How can an antibody hold a surface where tryptophans, phenylalanines and tyrosines lie among acidic and basic side chains? Covering the rings releases water, but covering a charge is costly unless it finds a polar partner. This is the problem posed by a largely helical site on an ATPase from Marivirga lumbricoides, of which the sequence here may be a single domain.

Target: MVAIEQINYIKSPSSKIYKTLTTQEGLSNIWTPKLKVKPEIGFVNEFDFDEGYLTKMKVQELRGNKWVLWECIDSDPEWVETKVSFELSENENVTTIVLKHFDWKEMTGFYRWCNYNWAMFLWRLKKYCEK

Starting antibody Fv: VH: QVQLQQSGAELMKPGASVKISCKATGYTYKYLYIEWVKQRPGHGLEWIGEIIIEEGETHYNEKFKGKATFTADKSSNTAYMQLSSLTSEDSAVYYCARLSSSWFAPLAYWGQGTSVTVSS VL: DIKMTQSPSSMYASLGERVTITCKASQDIDSFLNWFQQKPGKSPKTLIYRTAHLADGVPSRFSGSGSGQDYSLTISSLEYEDMGIYYCLQDLSKPRTFGSGTKLEIK

Structure prediction before any mutation:
């Protein structure tokens, strides 16, 4: 089992970042505009990336302004049963975000491609939240 | 449904420039790569490069740097490729395409092609 | 640049035959290998992505396999509509590079 792990430093309150990561308005501005998202434990978030199927991420854990955990229940076969977490830690005017995408079976080419895309995701999150 | 609609055929003189358009409709993912491909009879397919319409980020095949220039108009979801200093070797069918996604490997979509003919 | 060596360059086959087309990359492309079909006068159409995944609407008689540098496309039972030119494409690194193509004709 392997994990993608990334860190970023965002000049924005953790509340804005958490809202962006947990709402339709937020995620539609930084990820994909066609989605169904609710900040409710057990809710299955749905994301459309124009693949002919939906990526479905079950909300496993939420701690307001601090922690989000999703489990992939349907998507590309390499994503199924993996988990994505966002950990937020605000200090003064900067929030540290640690992203993990873990429980991958192996480090494939697709794993490495997703590692790049998660960095771009965090960059877009940073740009959105700092404006 | 994702659709890519290209501008019409162009008859050009050597040394001129031409600008080909590719309008994307029906797509959901806003960080869509638009890729450009050249096809000449007997030479197969050559990848020219790509642009992300939303961000303007470009990547060129080194072979086509100085020949091709990519731009985009976010408001119309249209990508452009300008070919400069045209020669007979630029006579080809040019495709815009979405060959892969920025996250997953989605269904590829190809434009209908734009024929460029360079003659004296 | 990653060179893609595709073979054969052309072939004739009978209806119902099993057809195999190969691509060899000049280096490990980590299964980032796609297959396209182009019929006369038409744009290319994706058949297979990431080595073995069938694109939506592609008949199950098409399959892909391979790893590392060596990849293949198989048509289990050739049908008349399968005539055309087949291209492989590596999309691990830029520039993306195509194989030279395989023209498939039915005798």
């Amino acid at each position: 089992m392997v994990a993608i792990e990334q860190i970023n430093y965002i000049k924005s309150p953790s509340s804005k970042i958490y809202k962006t990561l947990t709402t339709q308005e937020g995620l539609s501005n930084i990820w994909t505009p066609k989605l169904k998202v609710k900040p409710e434990i057990g809710f299955v978030n749905e994301f459309d990336f124009d693949e002919g199927y939906l990526t479905k991420m079950k909300v496993q854990e939420l701690r307001g302004n601090k922690w989000v955990l999703w489990e992939c229940i349907d998507s590309d076969p390499e994503w199924v049963e993996t988990k994505v977490s966002f950990e937020l830690s605000e200090n003064e005017n900067v929030t540290t975000i640690v992203l993990k995408h873990f429980d991958w079976k192996e480090m494939t080419g697709f794993y490495r491609w997703c590692n790049y895309n998660w960095a771009m995701f965090l960059w877009r999150l940073k740009k959105y939240c700092e404006k | 449904q994702v659709q890519l609609q290209q501008s019409g055929a162009e008859l050009m003189k050597p040394g001129a420039s031409v600008k080909i358009s590719c309008k994307a409709t029906g797509y959901t993912y806003k960080y869509l790569y638009i890729e450009w491909v050249k096809q000449r009879p007997g030479h197969g397919l050559e990848w020219i490069g790509e642009i992300i319409i939303e961000e303007g980020e470009t990547h060129y095949n080194e072979k086509f740097k100085g020949k091709a220039t990519f731009t985009a108009d976010k408001s119309s979801n249209t990508a452009y490729m300008q070919l400069s200093s045209l020669t007979s070797e630029d006579s080809a069918v040019y495709y815009c395409a979405r060959l892969s996604s920025s996250w997953f490997a989605p269904l590829a979509y190809w434009g209908q092609g734009t024929s460029v003919t360079v003659s004296s | 640049d990653i060179k893609m060596t595709q073979s054969p360059s052309s072939m004739y086959a009978s209806l119902g035959e099993r057809v195999t087309i190969t691509c060899k990359a000049s280096q490990d492309i980590d299964s980032f290998l796609n297959w396209f079909q182009q019929k006369p006068g038409k744009s290319p159409k994706t058949l297979i992505y990431r080595t073995a995944h069938l694109a939506d609407g592609v008949p199950s008689r098409f399959s892909g396999s391979g790893s590392g540098q060596d990849y293949s496309l198989t048509i289990s039972s050739l049908e008349y509509e399968d005539m055309g030119i087949y291209y492989c494409l590596q999309d691990l690194s830029k520039p993306r590079t195509f194989g030279s193509g395989t023209k498939l004709e039915i005798k």

Every structure here is computed, and every verdict on binding is drawn from those models, never from measurement. Binder residues are marked HC (heavy chain) or LC (light chain), and unmarked residues belong to the target. Numbering is sequential along each chain. Each step is compared with the baseline, the best design so far.

Is binding impaired by E to K at HC position 55?

Prediction: Yes, impaired. In CDR-H2, HC E55 forms a salt bridge with R124. With lysine the complex cannot be modelled reliably, so its contacts are unknown. Putting a positive charge where an acid meets arginine is the likely problem. The starting design remains the baseline.

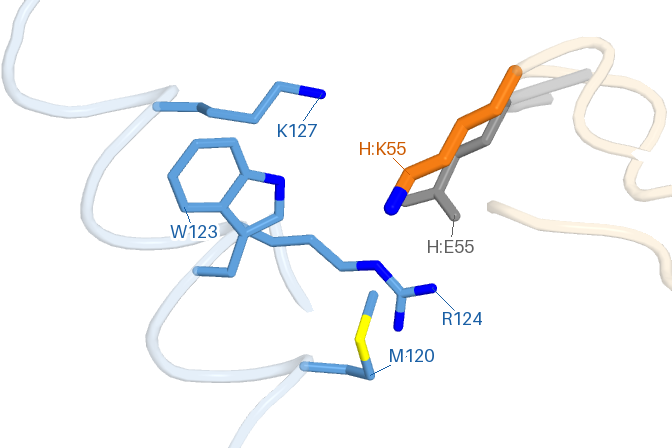
E to K at HC position 55, overlaid on the earlier pose, with the old side chain gray, the new one orange and target M120, W123, R124 and K127 blue. The close-ups each come from a single predicted structure, whose polar contacts are dashed; the text goes by what most predictions agree on, which may be fewer bonds.

Is the variant with D to A at LC position 30 a stronger binder?

Prediction: No, it's a weaker binder. LC D30, in CDR-L1, pairs with R112, whereas the alanine variant has no trustworthy placement on the target. Alanine presumably gives up the salt bridge and is too small to offer much in return. The mutation is dropped.

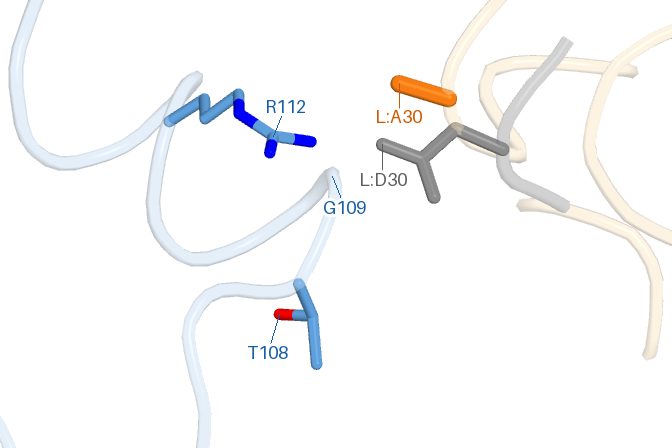
D to A at LC position 30, beside T108, G109 and R112.

Is this binder improved by S to M at HC position 100?

Prediction: It appears not; binding is about the same. Neither serine nor methionine keeps a consistent contact with the target from this CDR-H3 position, which fits the neutral result. The baseline stands.

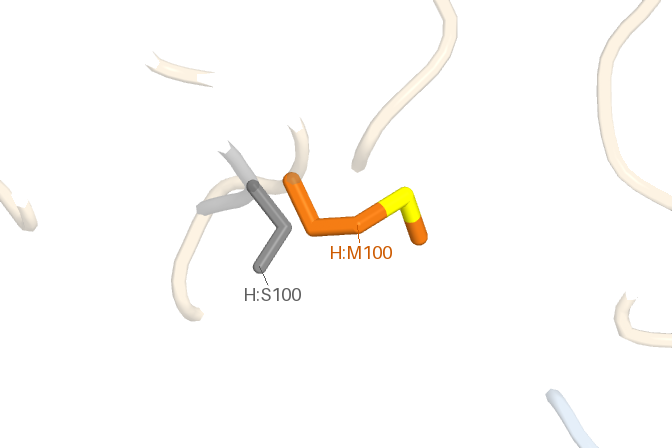
S to M at HC position 100, with no target residue near enough to draw.

Does F to M at LC position 32 make this a better binder?

Prediction: Yes, it does. In CDR-L1, phenylalanine lies against G109 and W113. Methionine keeps only G109, while nearby LC D30 gains contact with T108. A flexible side chain may let the loop settle more comfortably than a rigid ring does. This variant becomes the baseline.

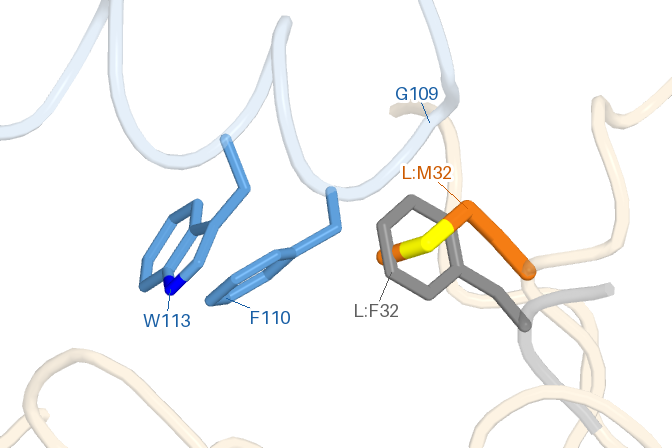
F to M at LC position 32, with G109, F110 and W113.

Is binding impaired by D to L at LC position 30?

Prediction: Not at all; it's enhanced. Leucine retains the contacts with T108 and G109 and trades the R112 salt bridge for packing against that arginine. Its backbone hydrogen-bonds to that of G109, and HC S101 gains a backbone hydrogen bond with W113. Given the alanine result, this position seems to need a side chain that engages R112, and nonpolar contact can serve better than charge. Leucine is carried forward.

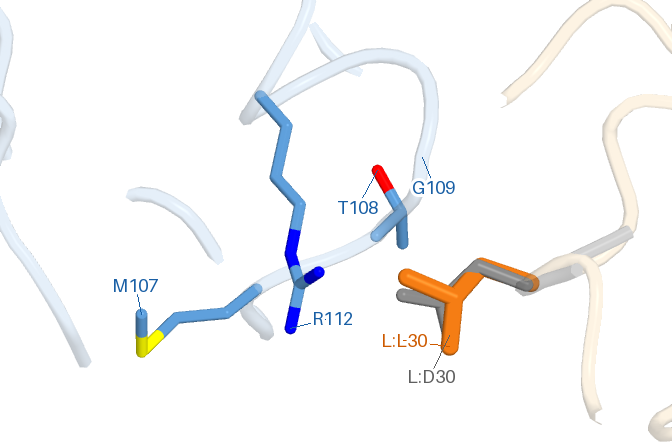
D to L at LC position 30, with M107, T108, G109 and R112.

Is the variant with Y to F at HC position 27 a stronger binder?

Prediction: No, it's a weaker binder. Either ring only grazes D50 from this CDR-H1 position, so the contacts do not explain why removing the hydroxyl matters. Tyrosine stays.

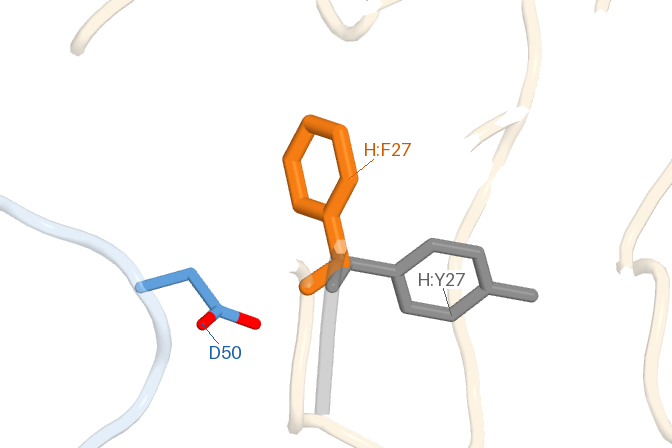
Y to F at HC position 27, near D50.

Is this binder improved by Y to W at HC position 33 together with S to M at HC position 100?

Prediction: It appears so. HC Y33, in CDR-H1, touches W113 and hydrogen-bonds to Y116. Tryptophan instead rests against Y116, while HC M100 reaches W113, which serine does not. HC K30 loses its hydrogen bond to the N29 backbone. Methionine alone is neutral on an earlier baseline, so the mutations may cooperate, but tryptophan is never tested alone. Both enter the baseline.

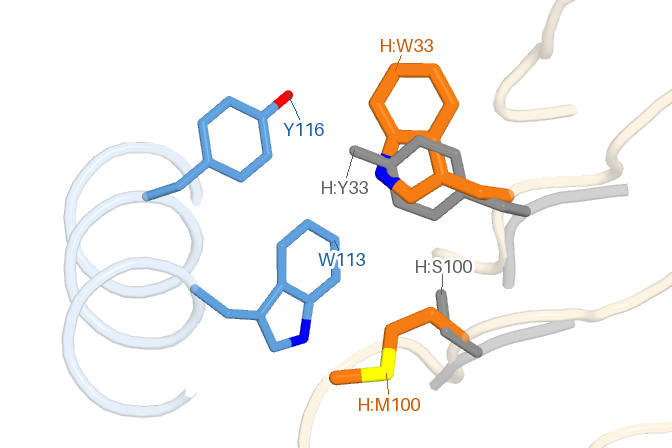
Y to W at HC position 33 and S to M at HC position 100, with W113 and Y116.

Do E to D at HC position 55 and W to F at HC position 103 make this a better binder?

Prediction: No, a worse one. Aspartate preserves the salt bridge with R124. HC W103, in CDR-H3, sits among W31, F49, W79, N117 and W118, and phenylalanine there exchanges F49 for C114. The backbone hydrogen bond between HC S102 and N117 disappears, and E51 loses contact with HC F104 while gaining framework residue HC V2. This step alone cannot divide the blame, and neither mutation is kept.

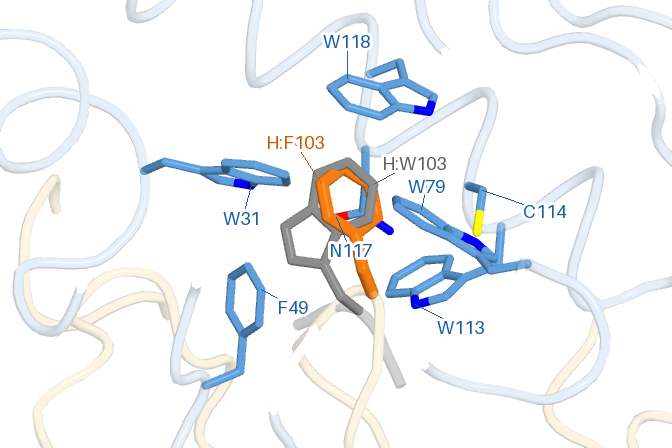
W to F at HC position 103, among W31, F49, W79, C114, N117 and W118.

Is binding impaired by W to F at HC position 103 alone?

Prediction: Yes, impaired. Again the smaller ring meets C114 and loses F49, and this time HC F104 also parts from F110. The larger indole probably fills this aromatic pocket better. That could account for the preceding result, leaving the effect of HC D55 unresolved. Tryptophan stays.

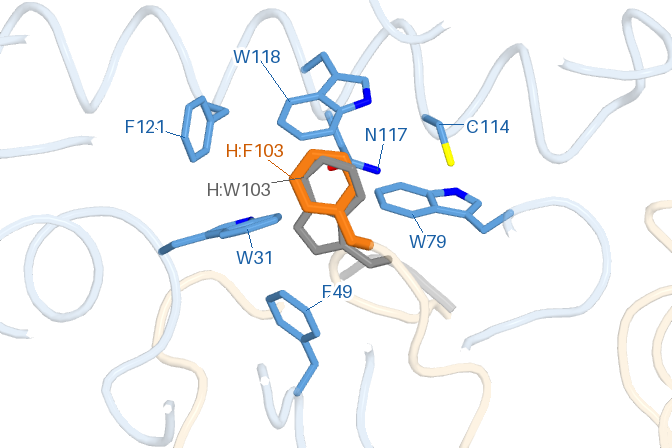
W to F at HC position 103, with W31, F49, W79, C114, W118 and F121.

Is the variant with E to I at HC position 57 a stronger binder?

Prediction: Yes, stronger. The CDR-H2 glutamate has no lasting partner on the target, whereas isoleucine leans on W123, plausibly shielding its ring from water. CDR-H3 contacts shift too: HC S102 and HC A105 gain hydrogen bonds with E51, the latter a backbone bond, while HC M100 leaves W113 and HC S102 loses its bond with N117. Isoleucine joins the baseline.

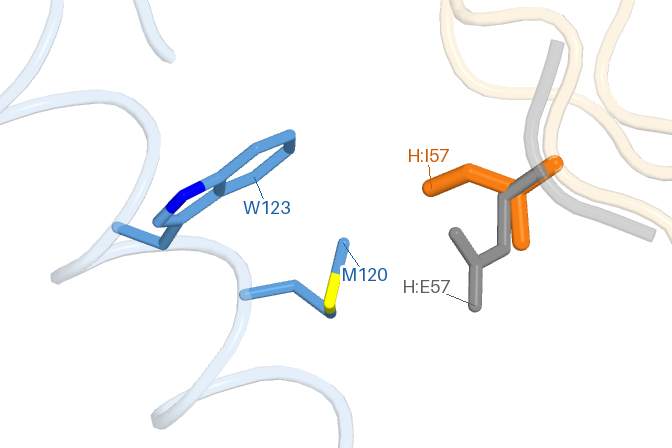
E to I at HC position 57, beside M120 and W123.

Is this new baseline improved by W to F at HC position 103?

Prediction: It appears not; binding worsens. Phenylalanine once more swaps F49 for C114, and the return of HC M100 to W113 does not compensate. The preference for tryptophan holds on both baselines, suggesting that it belongs to the pocket itself. The mutation is discarded.

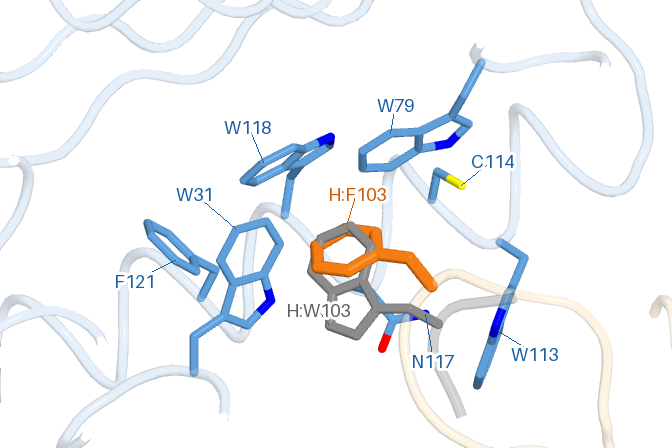
W to F at HC position 103, with W31, W79, W113, C114, N117 and W118.

Does F to V at HC position 104 make this a better binder?

Prediction: No, it's much the same. This CDR-H3 phenylalanine touches F49, E51, T55, D76, W79 and F110, while valine meets only Y53 and W79. Among backbone hydrogen bonds, HC S102 regains N117 and HC A105 loses E51. A residue with many neighbors is not necessarily indispensable, and a smaller hydrophobic group seems adequate here. The baseline keeps phenylalanine.

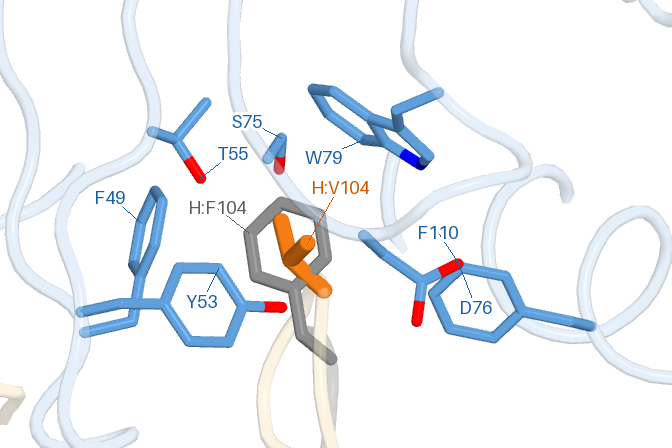
F to V at HC position 104, among F49, Y53, T55, D76, W79 and F110.

Is binding impaired by H to K at LC position 53?

Prediction: Not at all; it's enhanced. Histidine makes no persistent contact from CDR-L2, and lysine just brushes D76 and P77. Its positive charge may suit the acidic patch where LC R50 pairs with D76 and E78. Elsewhere, HC M100 returns to W113, and backbone hydrogen bonds link HC S102 with N117 and HC W103 with E51, so the benefit may be partly indirect. Lysine is carried forward.

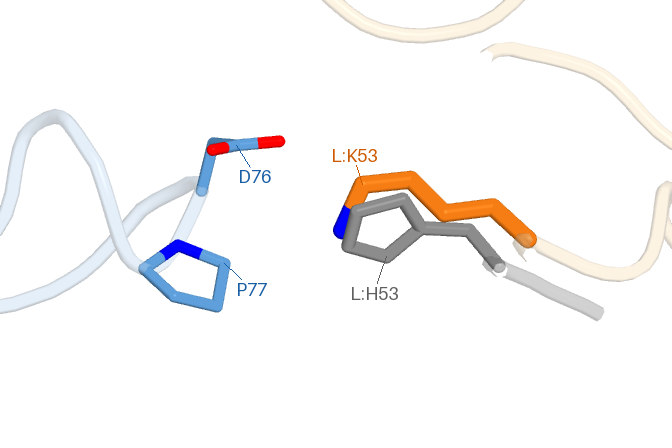
H to K at LC position 53, near D76 and P77.

Is the variant with A to G at HC position 105 a stronger binder?

Prediction: No, it binds about as well. Alanine has a backbone hydrogen bond with E51, while glycine merely skims Y53, and its CDR-H3 neighbors HC W103 and HC F104 lose their E51 bonds too. In exchange, HC W103 gains a backbone bond with W113, HC Y109 meets E51, and LC Y49 hydrogen-bonds to Y53. Gains and losses seem to cancel, and alanine stays.

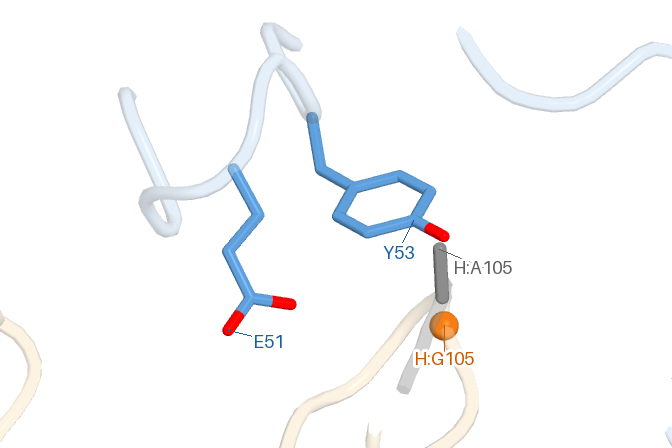
A to G at HC position 105, with E51 and Y53.

Is this binder improved by I to Y at HC position 57 together with L to D at LC position 30?

Prediction: It appears not; binding worsens greatly. Tyrosine replaces the packing against W123 with a hydrogen bond and lies against M120. Aspartate replaces leucine's packing against G109 and R112 with a backbone hydrogen bond and a salt bridge, respectively. HC W103 also loses its backbone bond with E51. Both mutations exchange nonpolar contact for polar bonds, which may not repay the cost of shedding water. The earlier comparison at LC position 30 suggests aspartate contributes, but tyrosine's share is unknown. Both are dropped.

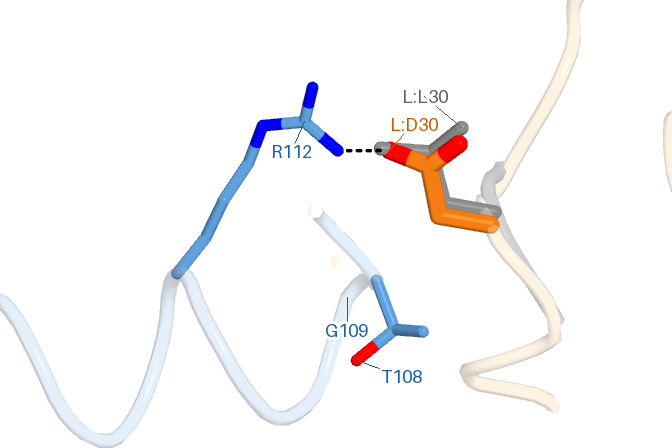
L to D at LC position 30, with T108, G109 and R112.

Does Y to F at HC position 31 make this a better binder?

Prediction: No, it's essentially no different. In CDR-H1, both rings lie against I30 and R124. Phenylalanine gives up the hydrogen bond to the N29 backbone and adds contact with W31. Meanwhile HC L107 reaches E51, and HC Y29 loses its backbone bond with D50. The hydroxyl appears dispensable, but the baseline is unchanged.

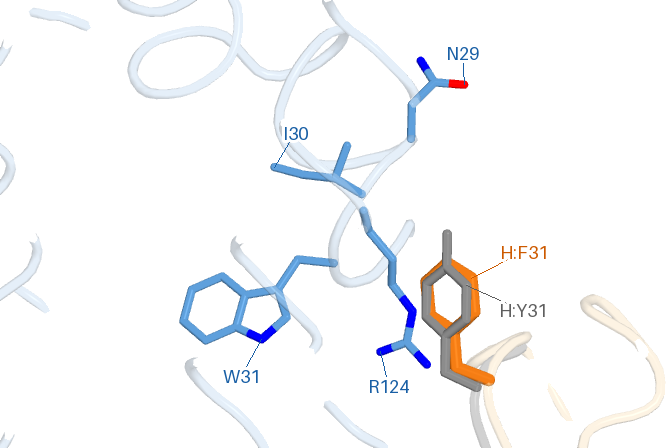
Y to F at HC position 31, with N29, I30, W31 and R124.

Is binding impaired by L to K at LC position 92?

Prediction: No, it's preserved. Leucine in CDR-L3 makes only glancing contact with R112, and lysine has no stable contact with the target. At this edge of the interface, the charge can probably remain in water. The baseline keeps leucine.

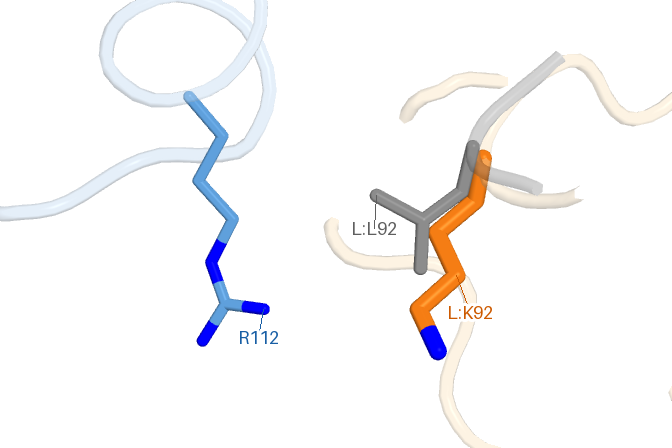
L to K at LC position 92, near R112.

The best design overall is the baseline established by H to K at LC position 53. It carries HC W33, HC I57, HC M100, LC L30, LC M32 and LC K53. It is predicted to bind far better than the start, and its interface is modelled with confidence.

Final design: VH: QVQLQQSGAELMKPGASVKISCKATGYTYKYLWIEWVKQRPGHGLEWIGEIIIEEGITHYNEKFKGKATFTADKSSNTAYMQLSSLTSEDSAVYYCARLMSSWFAPLAYWGQGTSVTVSS VL: DIKMTQSPSSMYASLGERVTITCKASQDILSMLNWFQQKPGKSPKTLIYRTAKLADGVPSRFSGSGSGQDYSLTISSLEYEDMGIYYCLQDLSKPRTFGSGTKLEIK

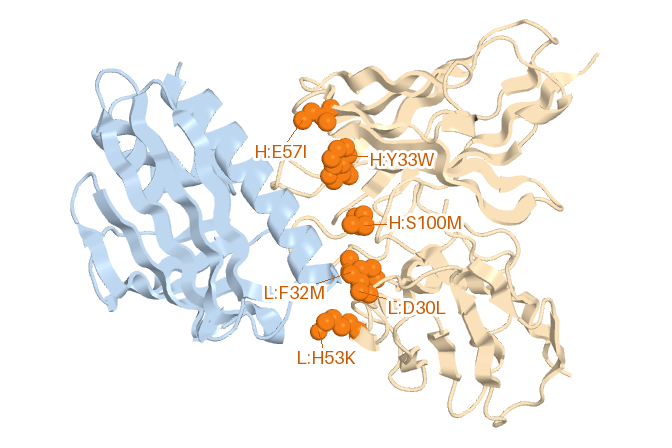
The whole final complex, with the target pale blue, the binder pale orange and side chains that differ from the start as orange spheres.

What, then, does this target want? The predictions favor a CDR-H3 that places tryptophan at HC position 103 among W31, F49, W79 and W118, with a hydrophobic neighbor at HC position 104, where phenylalanine and valine both serve. Backbone hydrogen bonds tie this loop to E51, W113 and N117. In CDR-H1, HC T28 and HC Y29 engage D50, though neither is varied, and either tyrosine or phenylalanine suits HC position 31.

Around that center, the models favor nonpolar contact: isoleucine at HC position 57 against W123, leucine at LC position 30 against G109 and R112, methionine at LC position 32 against G109, and the pair HC W33 and HC M100 against Y116 and W113. They favor charge in particular places, with an acid at HC position 55 facing R124 and basic residues at LC positions 50 and 53 near D76.

The predictions argue against reversing the charge at HC position 55, shrinking HC W103 to phenylalanine, putting alanine at LC position 30 or removing the hydroxyl of HC Y27, and most strongly against combining HC Y57 with LC D30.